Q: The target is an actinobacterial-type integration host factor from an unclassified Rhodococcus: MADVPALTSEERAEAWAKAAAIRKARRDILLAVQTGQLTVSDVLEHAETNAIVSKTWVSALMKALPGADAVWASQILKELSIADNQRIGGLSAKQRQDLLGITTRRWDRGG

The starting binder is a nanobody, numbered sequentially along its chain: EVQLVESGGGVVQPGGSLRLSCVASRITVRLPVIAWYRQTPGNQRDWLATINRKGSTRYADSVKGRFTVSRDNAKNTVYLQMNSLRPEDTALYYCRDLFLGYWGQGTLVTVSS

Co-folded model of the target and the binder:
């Protein structure tokens, strides 16, 4: 009596569609950052109310910034004591403040 | 699920003005970050402007100075004020919640003499 019933083909299709929608929503948010439609401040504010934002890696957000690359993103995370697998929702108040300070100086003051 | 409803489109002469509105369908929904887009036939939707919950705004270069986005949080409404309209502003205009990804149905703006 320990067997869990297998998902029906409808249930598998629904799970796949939900996962795809989450991936698309995350991609769209990061693209909006990359193209200047959203700021880092807007994204960080939404971590408390948006699970997709909250569960997004900080490294993914940093790499989305215009002109950013993986080397730069890794260096900033290390400098700010943010783990490689840190999610946005897990940032401390100090980490958020430091991250905003660095990103504001580079992207908000002159593009 | 939240739906966004655009309104205020219509026909105007070049040089004219229109104000578009974007309203969330559910009364408990705040509109945290709303962007306006437009689409002409055969083309991708072009981003025009974004307004965040605190009223801070960003604009595409193509509309800066002519379009103004604003919000009235008491009415849960975001506005796009379009001034000095040109024939090339003829398009279907959409609002979008940038974090939830919802689109409205669009409202048509036609600028013709």
């Amino acid at each position: 009596m320990a067997d869990v019933p297998a998902l029906t083909s409808e249930e598998r299709a629904e799970a796949w569609a939900k996962a795809a929608a989450i991936r698309k929503a995350r991609r769209d948010i990061l693209l909006a950052v990359q193209t200047g439609q959203l700021t880092v401040s807007d994204v960080l504010e939404h971590a408390e109310t948006n699970a997709i934002v909250s569960k997004t890696w900080v490294s993914a957000l940093m790499k989305a910034l215009p002109g950013a690359d993986a080397v730069w993103a890794s260096q900033i995370l290390k400098e700010l004591s943010i783990a490689d697998n840190q999610r946005i929702g897990g940032l401390s108040a100090k980490q958020r403040q430091d991250l905003l300070g660095i990103t504001t100086r580079r992207w908000d003051r002159g593009g | 699920e939240v739906q966004l409803v655009e309104s205020g489109g219509g026909v105007v002469q070049p040089g004219g003005s229109l104000r578009l509105s974007c309203v969330a369908s559910r009364i408990t929904v705040r509109l945290p970050v709303i962007a306006w887009y437009r689409q002409t036939p055969g083309n991708q939707r072009d981003w025009l402007a974004t307004i965040n919950r605190k009223g801070s705004t960003r604009y595409a270069d193509s509309v800066k100075g002519r379009f103004t986005v604003s919000r009235d949080n008491a009415k849960n409404t975001v506005y796009l004020q379009m001034n000095s309209l040109r024939p090339e502003d003829t398009a279907l205009y959409y609002c979008r919640d940038l974090f939830l990804g919802y689109w409205g149905q669009g409202t048509l703006v036609t600028v013709s003499s």

A: Every structure, and every verdict on whether binding rises, falls or holds, is computed rather than measured.

Q: The first trial is L to I at position 31, in the binder's CDR1, where leucine has no steady target contact. Does that weaken or strengthen the grip?

A: It strengthens the predicted grip, and I31 enters the running best. Isoleucine makes no steady contact either, so the contacts don't explain the gain.

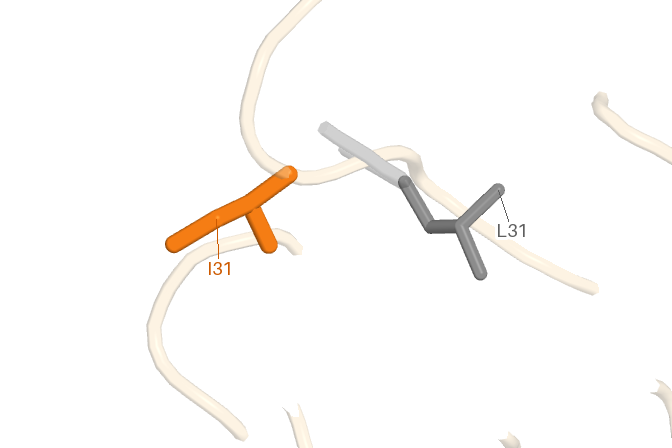
L to I at position 31, with no target residue near enough to draw; close-ups show old side chains gray, new ones orange and target residues blue. Each close-up shows one of several predicted models, with close polar atoms joined by dashes; only those that persist from model to model count as bonds in the text.

Q: Next come T to S at position 28, V to F at 29, K to E at 54 and R to K at 96. The first two lack steady contacts. K54 in CDR2 grazes target E45, and R96 in CDR3 forms a salt bridge with target D28 near the like-charged K24. Would you expect these to help?

A: Yes, they should help, and all four are kept. K96 retains the bridge without the close approach to K24, which may ease repulsion. However, E54 puts a like charge beside E45, and S28 and F29 make no steady contacts. No single mutation can be credited.

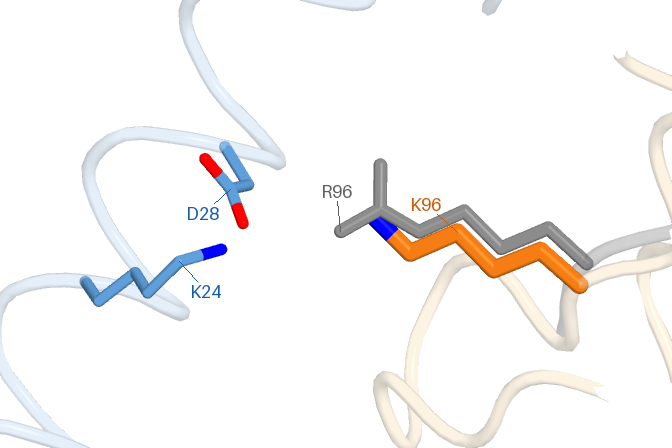
R to K at position 96, with target K24 and D28.

Q: Binder F99, in CDR3, nestles against target I29, L38, D42, V43, H46 and V53, while its backbone hydrogen-bonds to target N50. Will F to W at position 99 engage the target more strongly?

A: No, far less strongly by prediction, and F99 stays. The variant has no reliable bound position. Tryptophan's double ring is probably too bulky for this largely hydrophobic pocket.

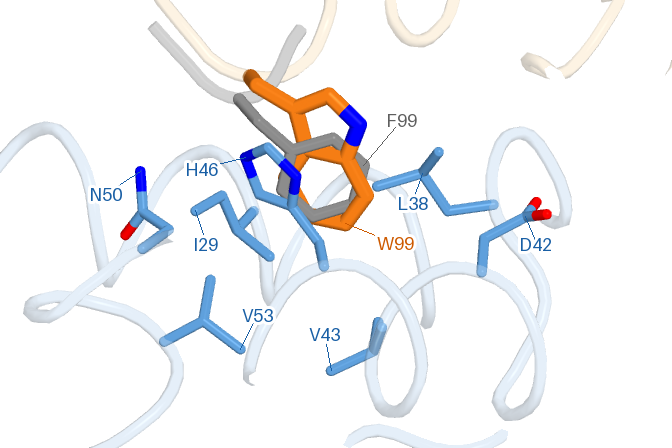
F to W at position 99, with target I29, L38, D42, V43, H46, N50 and V53.

Q: Take I to A at position 31, N to Y at 52 and F to N at 99. I31 has no steady partner, N52 in CDR2 hydrogen-bonds to target D42, and F99 fills the pocket. Is binding enhanced?

A: No, predicted binding is greatly diminished, and the running best stands. No convincing complex emerges. Small, polar asparagine seems a poor substitute for the ring, though the other mutations may share the blame.

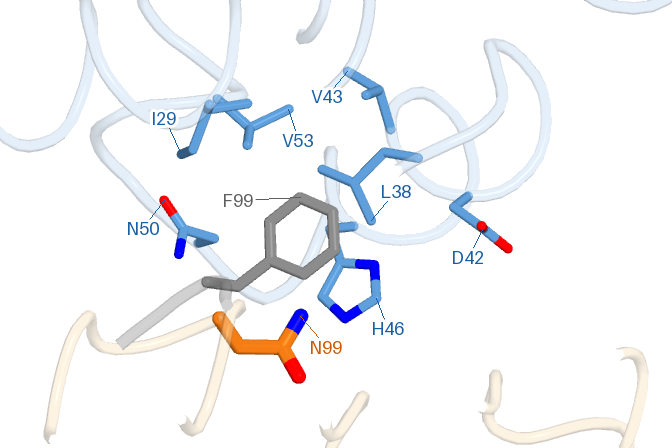
F to N at position 99, overlaid on the earlier pose, with target residues including I29, L38 and V53.

Q: Now I to L at position 31, E to Y at 54, L to F at 98 and F to M at 99. I31 makes no steady contact, E54 sits near target E45, L98 in CDR3 rests on target L38, and F99 occupies the pocket. Does this sacrifice binding strength?

A: Yes, much of the predicted strength goes, and nothing is kept. The binder's placement becomes uncertain. Moving the aromatic ring one position along may spoil the fit, but that effect isn't isolated.

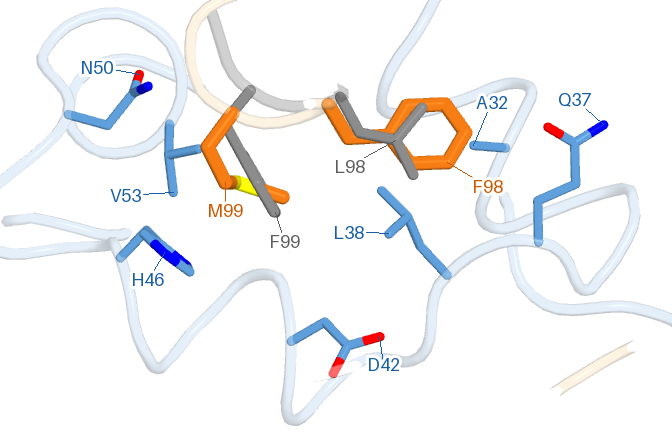
F to M at position 99 and L to F at 98, with target residues including L38, H46 and V53.

Q: Which way does affinity move with F to Y at position 99 alone, on the ring that sits among target I29, L38 and V43?

A: Sharply downward in the prediction, with no dependable pose, so F99 remains. Tyrosine adds only a hydroxyl, which suggests the pocket lacks room or a hydrogen-bond partner for it.

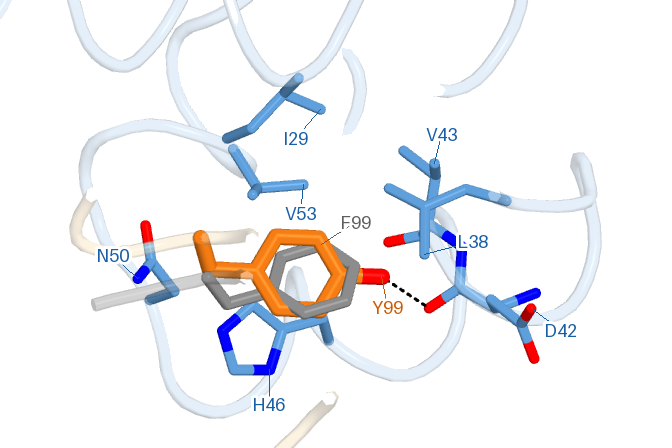
F to Y at position 99, with target residues including I29, L38, V43 and V53.

Q: Consider N to I at position 52, R to Y at 53, L to M at 98 and F to L at 99. N52 bonds to target D42, R53 in CDR2 brushes target E45, L98 contacts target L38, and F99 holds the pocket. Is the grip weaker or stronger?

A: Far weaker, as modelled, and the set is dropped. No trustworthy arrangement appears. Leucine may underfill the pocket, and isoleucine cannot replace asparagine's hydrogen bond; either could matter.

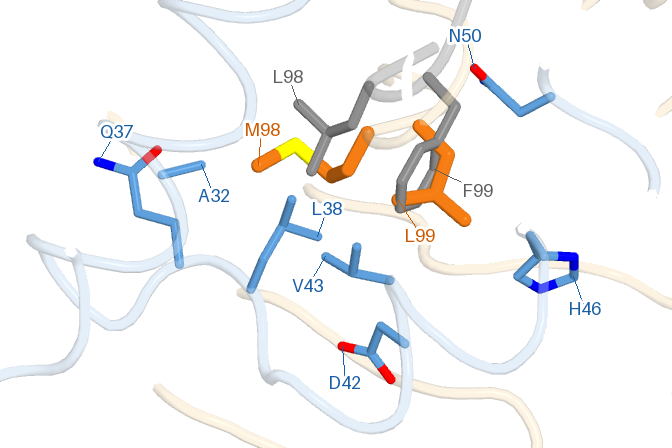
F to L at position 99 and L to M at 98, with target residues including L38, D42 and V43.

Q: The next trial has E to R at position 54, S to G at 56, K to R at 96 and L to E at 100. E54 neighbours target E45, K96 bridges to target D28, and the others have no steady contacts. Would you expect this to help?

A: No, predicted engagement is about the same, so the running best is unchanged. R54 gains a salt bridge with E45, and E100 a hydrogen bond to target N50. G56 has no steady partner, while R96 bridges to D28 but approaches target K24. Gains and costs may cancel, or these polar contacts may be worth little.

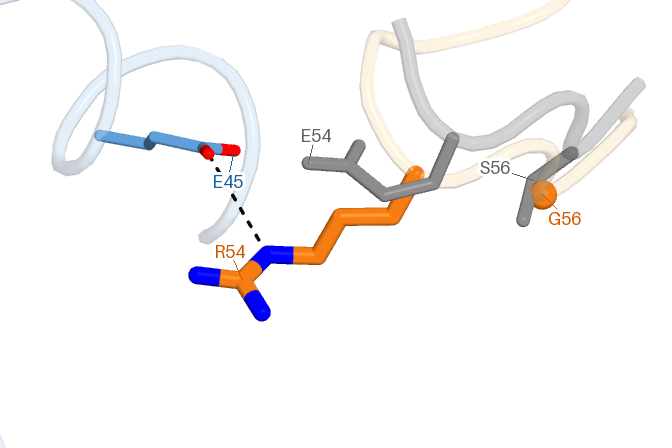
E to R at position 54 and S to G at 56, with target E45.

Q: Will N to R at position 52, L to M at 98 and F to Y at 99 engage more strongly? They replace the residues on target D42, on target L38 and in the pocket.

A: No, far less strongly in the model, with no credible pose, and none is retained. Y99 alone already caused a large loss, so this says little about its companions.

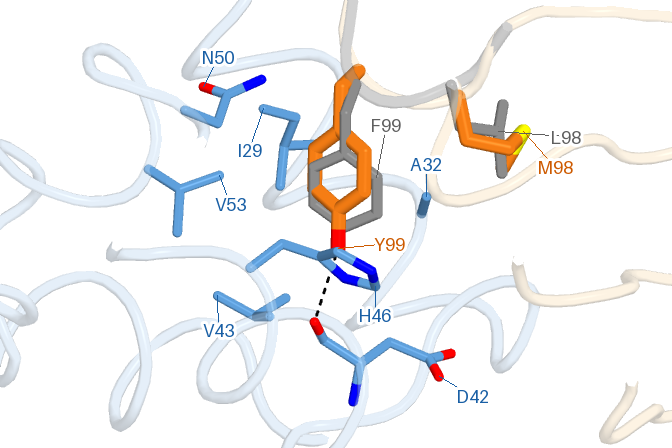
F to Y at position 99 and L to M at 98, with target residues including I29, D42 and V43.

Q: Binder R53 only skims target E45. Is binding enhanced by R to E at position 53?

A: Yes, predicted binding is enhanced, and E53 joins the running best. It hydrogen-bonds to target H46, on the helix bordering the pocket. A carboxylate suits a histidine partner, which may contribute.

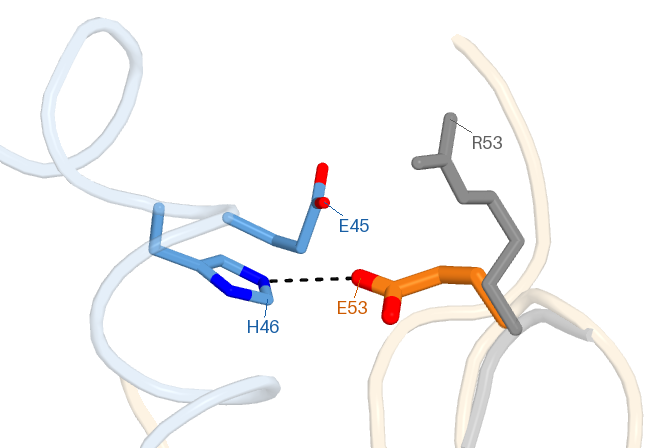
R to E at position 53, with target E45 and H46.

Q: Next are T to I at position 50, R to N at 58 and F to G at 99. In CDR2, T50 hydrogen-bonds to the backbone of target Q37, while R58 bonds to that of target G36 and lies against T39. F99 fills the pocket. Is strength sacrificed?

A: Yes, heavily by prediction, and all are discarded. The binder finds no clear position. Glycine would empty the pocket while the other mutations disturb the hold on the target's loop, so several causes are plausible.

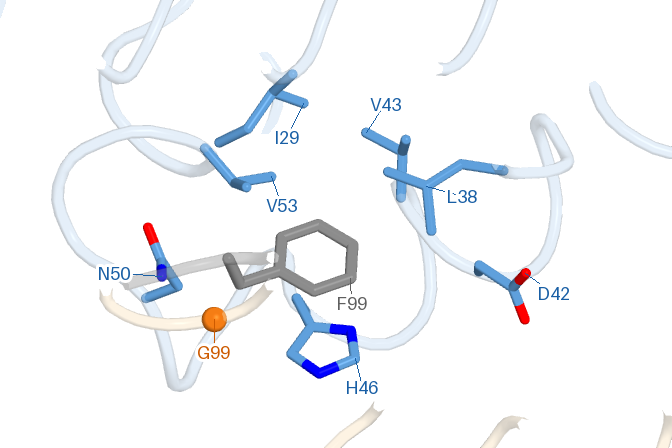
F to G at position 99, overlaid on the earlier pose, with target residues including I29, L38 and V53.

Q: Where does affinity go with R to S at position 58, F to V at 99 and L to G at 100? R58 holds target G36 and T39, F99 is in the pocket, and L100 grazes target N50.

A: Steeply downward, as computed, so the running best holds. No pose is reliable. Every side chain shrinks, probably costing reach and packing, though their shares can't be separated.

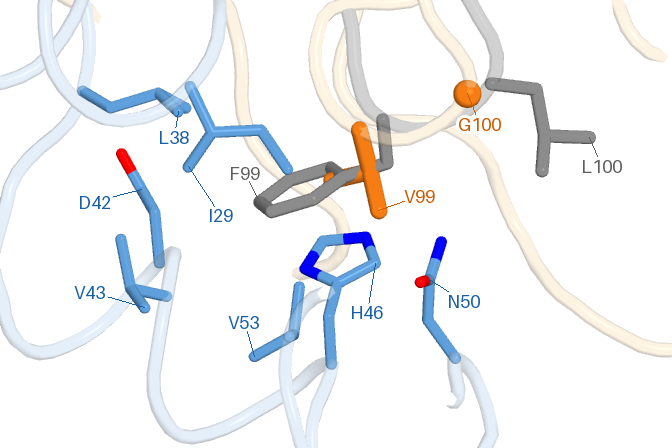
F to V at position 99 and L to G at 100, with target residues including L38, V43 and N50.

Q: Binder T50 bonds to the backbone of target Q37. Does T to A at position 50 weaken or strengthen the grip?

A: It weakens the predicted grip, and T50 stays. Alanine has no hydroxyl and hardly reaches Q37. Binder R58 gives up target G36 to pack against Q37, bond to its backbone and form a salt bridge with target D42. That apparently fails to repay the lost bonds.

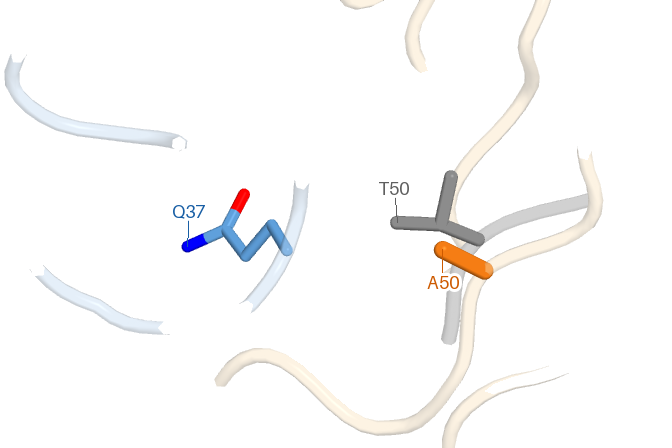
T to A at position 50, with target Q37.

Q: Would you expect N to A at position 52, E to Q at 53 and R to Q at 58 to help? The old residues hydrogen-bond to target D42, H46 and the G36 backbone, respectively.

A: No, they should hinder engagement greatly, and none is carried forward. The complex is poorly defined even with F99 present, suggesting that the pocket needs support from CDR2's polar contacts.

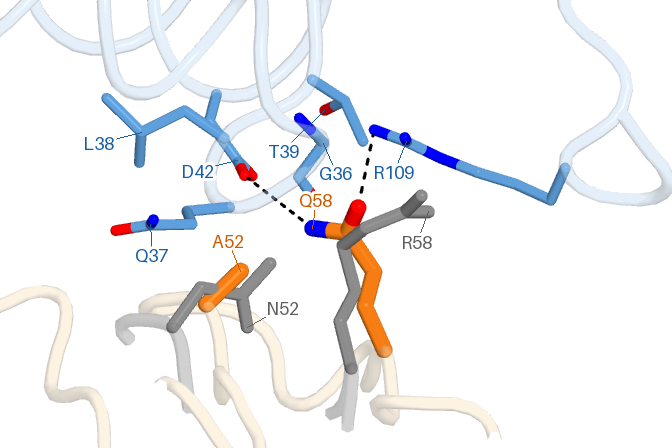
R to Q at position 58 and N to A at 52, with target residues including G36, T39 and D42.

Q: Now P to G at position 32, E to K at 54 and K to R at 96. In the running best, CDR1's P32 has no steady contact, E54 lies near target E45, and K96 only brushes target D28. Will the binder engage more strongly?

A: Yes, more strongly by prediction, and all three are kept. G32 has no steady contact, K54 grazes E45 without the charge conflict, and R96 bridges to D28, though near target K24. Better charge pairing or a freer CDR1 could explain it. Positions 54 and 96 are back to their starting residues, so the earlier gain doesn't establish that E54 or K96 helped.

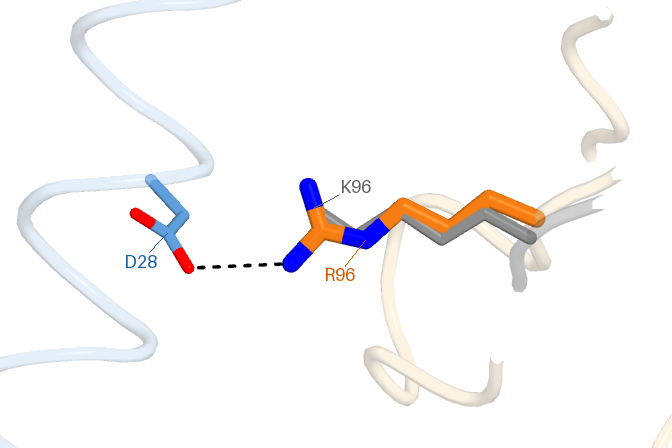
K to R at position 96, with target D28.

Q: Binder V33, in CDR1, lightly touches target L38 and H46. Is binding enhanced by V to I at position 33?

A: No, predicted binding is diminished, and V33 remains. Isoleucine packs against target L38, D42 and H46, but binder F99 loses its D42 contact and its backbone bond to target N50. The extra bulk seems to nudge a more valuable neighbour out of place.

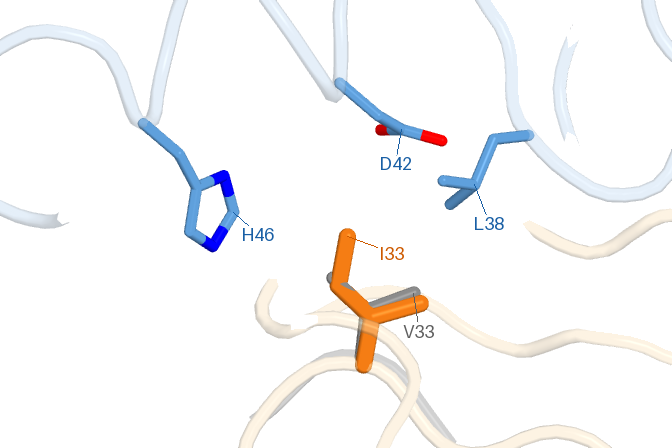
V to I at position 33, with target L38, D42 and H46.

Q: Binder E53 hydrogen-bonds to target H46. Does E to R at position 53 sacrifice strength?

A: Yes, predicted strength drops, so E53 stays. Arginine also bonds to H46 here, so the bond alone doesn't explain the difference. Glutamate wins in both comparisons, perhaps because of its charge or shorter reach.

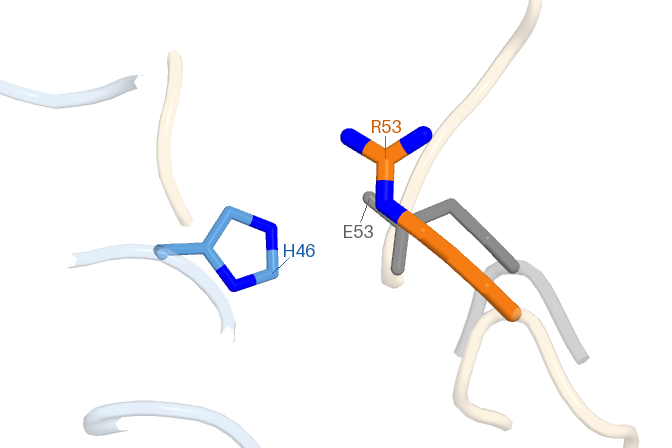
E to R at position 53, with target H46.

Q: Take V to L at position 33, R to N at 58, L to V at 98 and L to I at 100. V33 skims target L38 and H46, and R58 rests on target T39 while bonding to the G36 and R109 backbones. L98 contacts target L38, and L100 brushes target N50. Which way does affinity move?

A: Far downward in the prediction, without a convincing pose, and nothing is adopted. Asparagine probably cannot span arginine's contacts, and the other mutations may disturb packing around binder F99. Neither explanation is isolated.

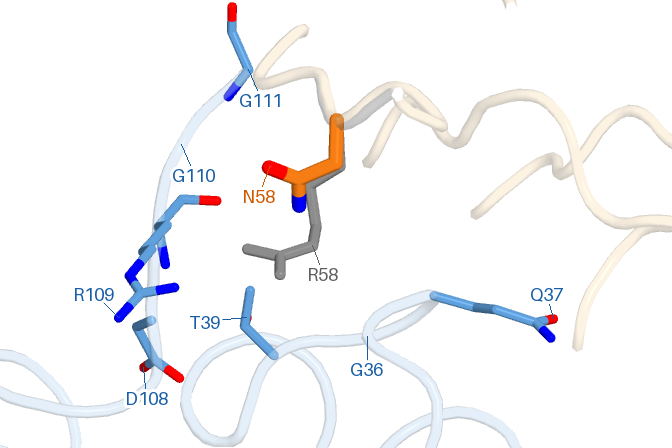
R to N at position 58, overlaid on the earlier pose, with target residues including G36, T39 and R109.

Q: Binder N52 hydrogen-bonds to target D42. Does N to I at position 52, by itself, weaken or strengthen the grip?

A: It greatly weakens the predicted grip, and N52 is retained. Isoleucine merely grazes target D42 and E45, and binder F99 loses its packing against D42. A hydrophobic side chain seems ill suited to this acidic patch.

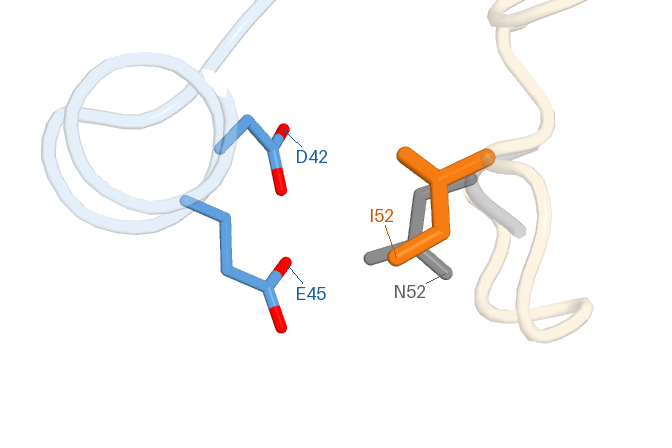
N to I at position 52, with target D42 and E45.

Q: Which design is best overall?

A: The running best from trial 15: EVQLVESGGGVVQPGGSLRLSCVASRISFRIGVIAWYRQTPGNQRDWLATINEKGSTRYADSVKGRFTVSRDNAKNTVYLQMNSLRPEDTALYYCRDLFLGYWGQGTLVTVSS

It differs from the start by S28, F29, I31, G32 and E53, and is predicted to bind far better, with a confidently modelled interface. Of those residues, only E53 makes a steady target contact.

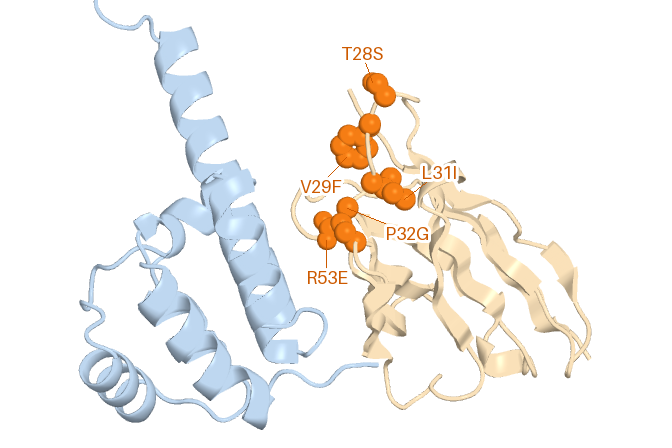
The whole final complex, with the target pale blue, the binder pale orange and side chains that differ from the start as orange spheres.

Q: What does this target want from a binder?

A: The predictions favor phenylalanine at binder position 99, in the pocket lined by target I29, L38, V43, H46 and V53. Around it they favor a small hydrogen-bond donor, N52, for target D42, the hydroxyl of T50 for the target's Q37 backbone, and acidic E53 by target H46. Valine fits better than isoleucine at 33.

The best model also sets binder Y37 and W47 against target Q37, L98 against target L38, R96 against target D28, R58 along the target's G36 and R109 backbones, and T57 and Y59 at target G111. None of these binder residues is tested alone.

The predictions argue against enlarging the ring at 99 or giving it a hydroxyl, and every combination that removes it also fares far worse. They likewise discourage stripping polar groups from 50 or 52, and adding contacts at the cost of those F99 already makes.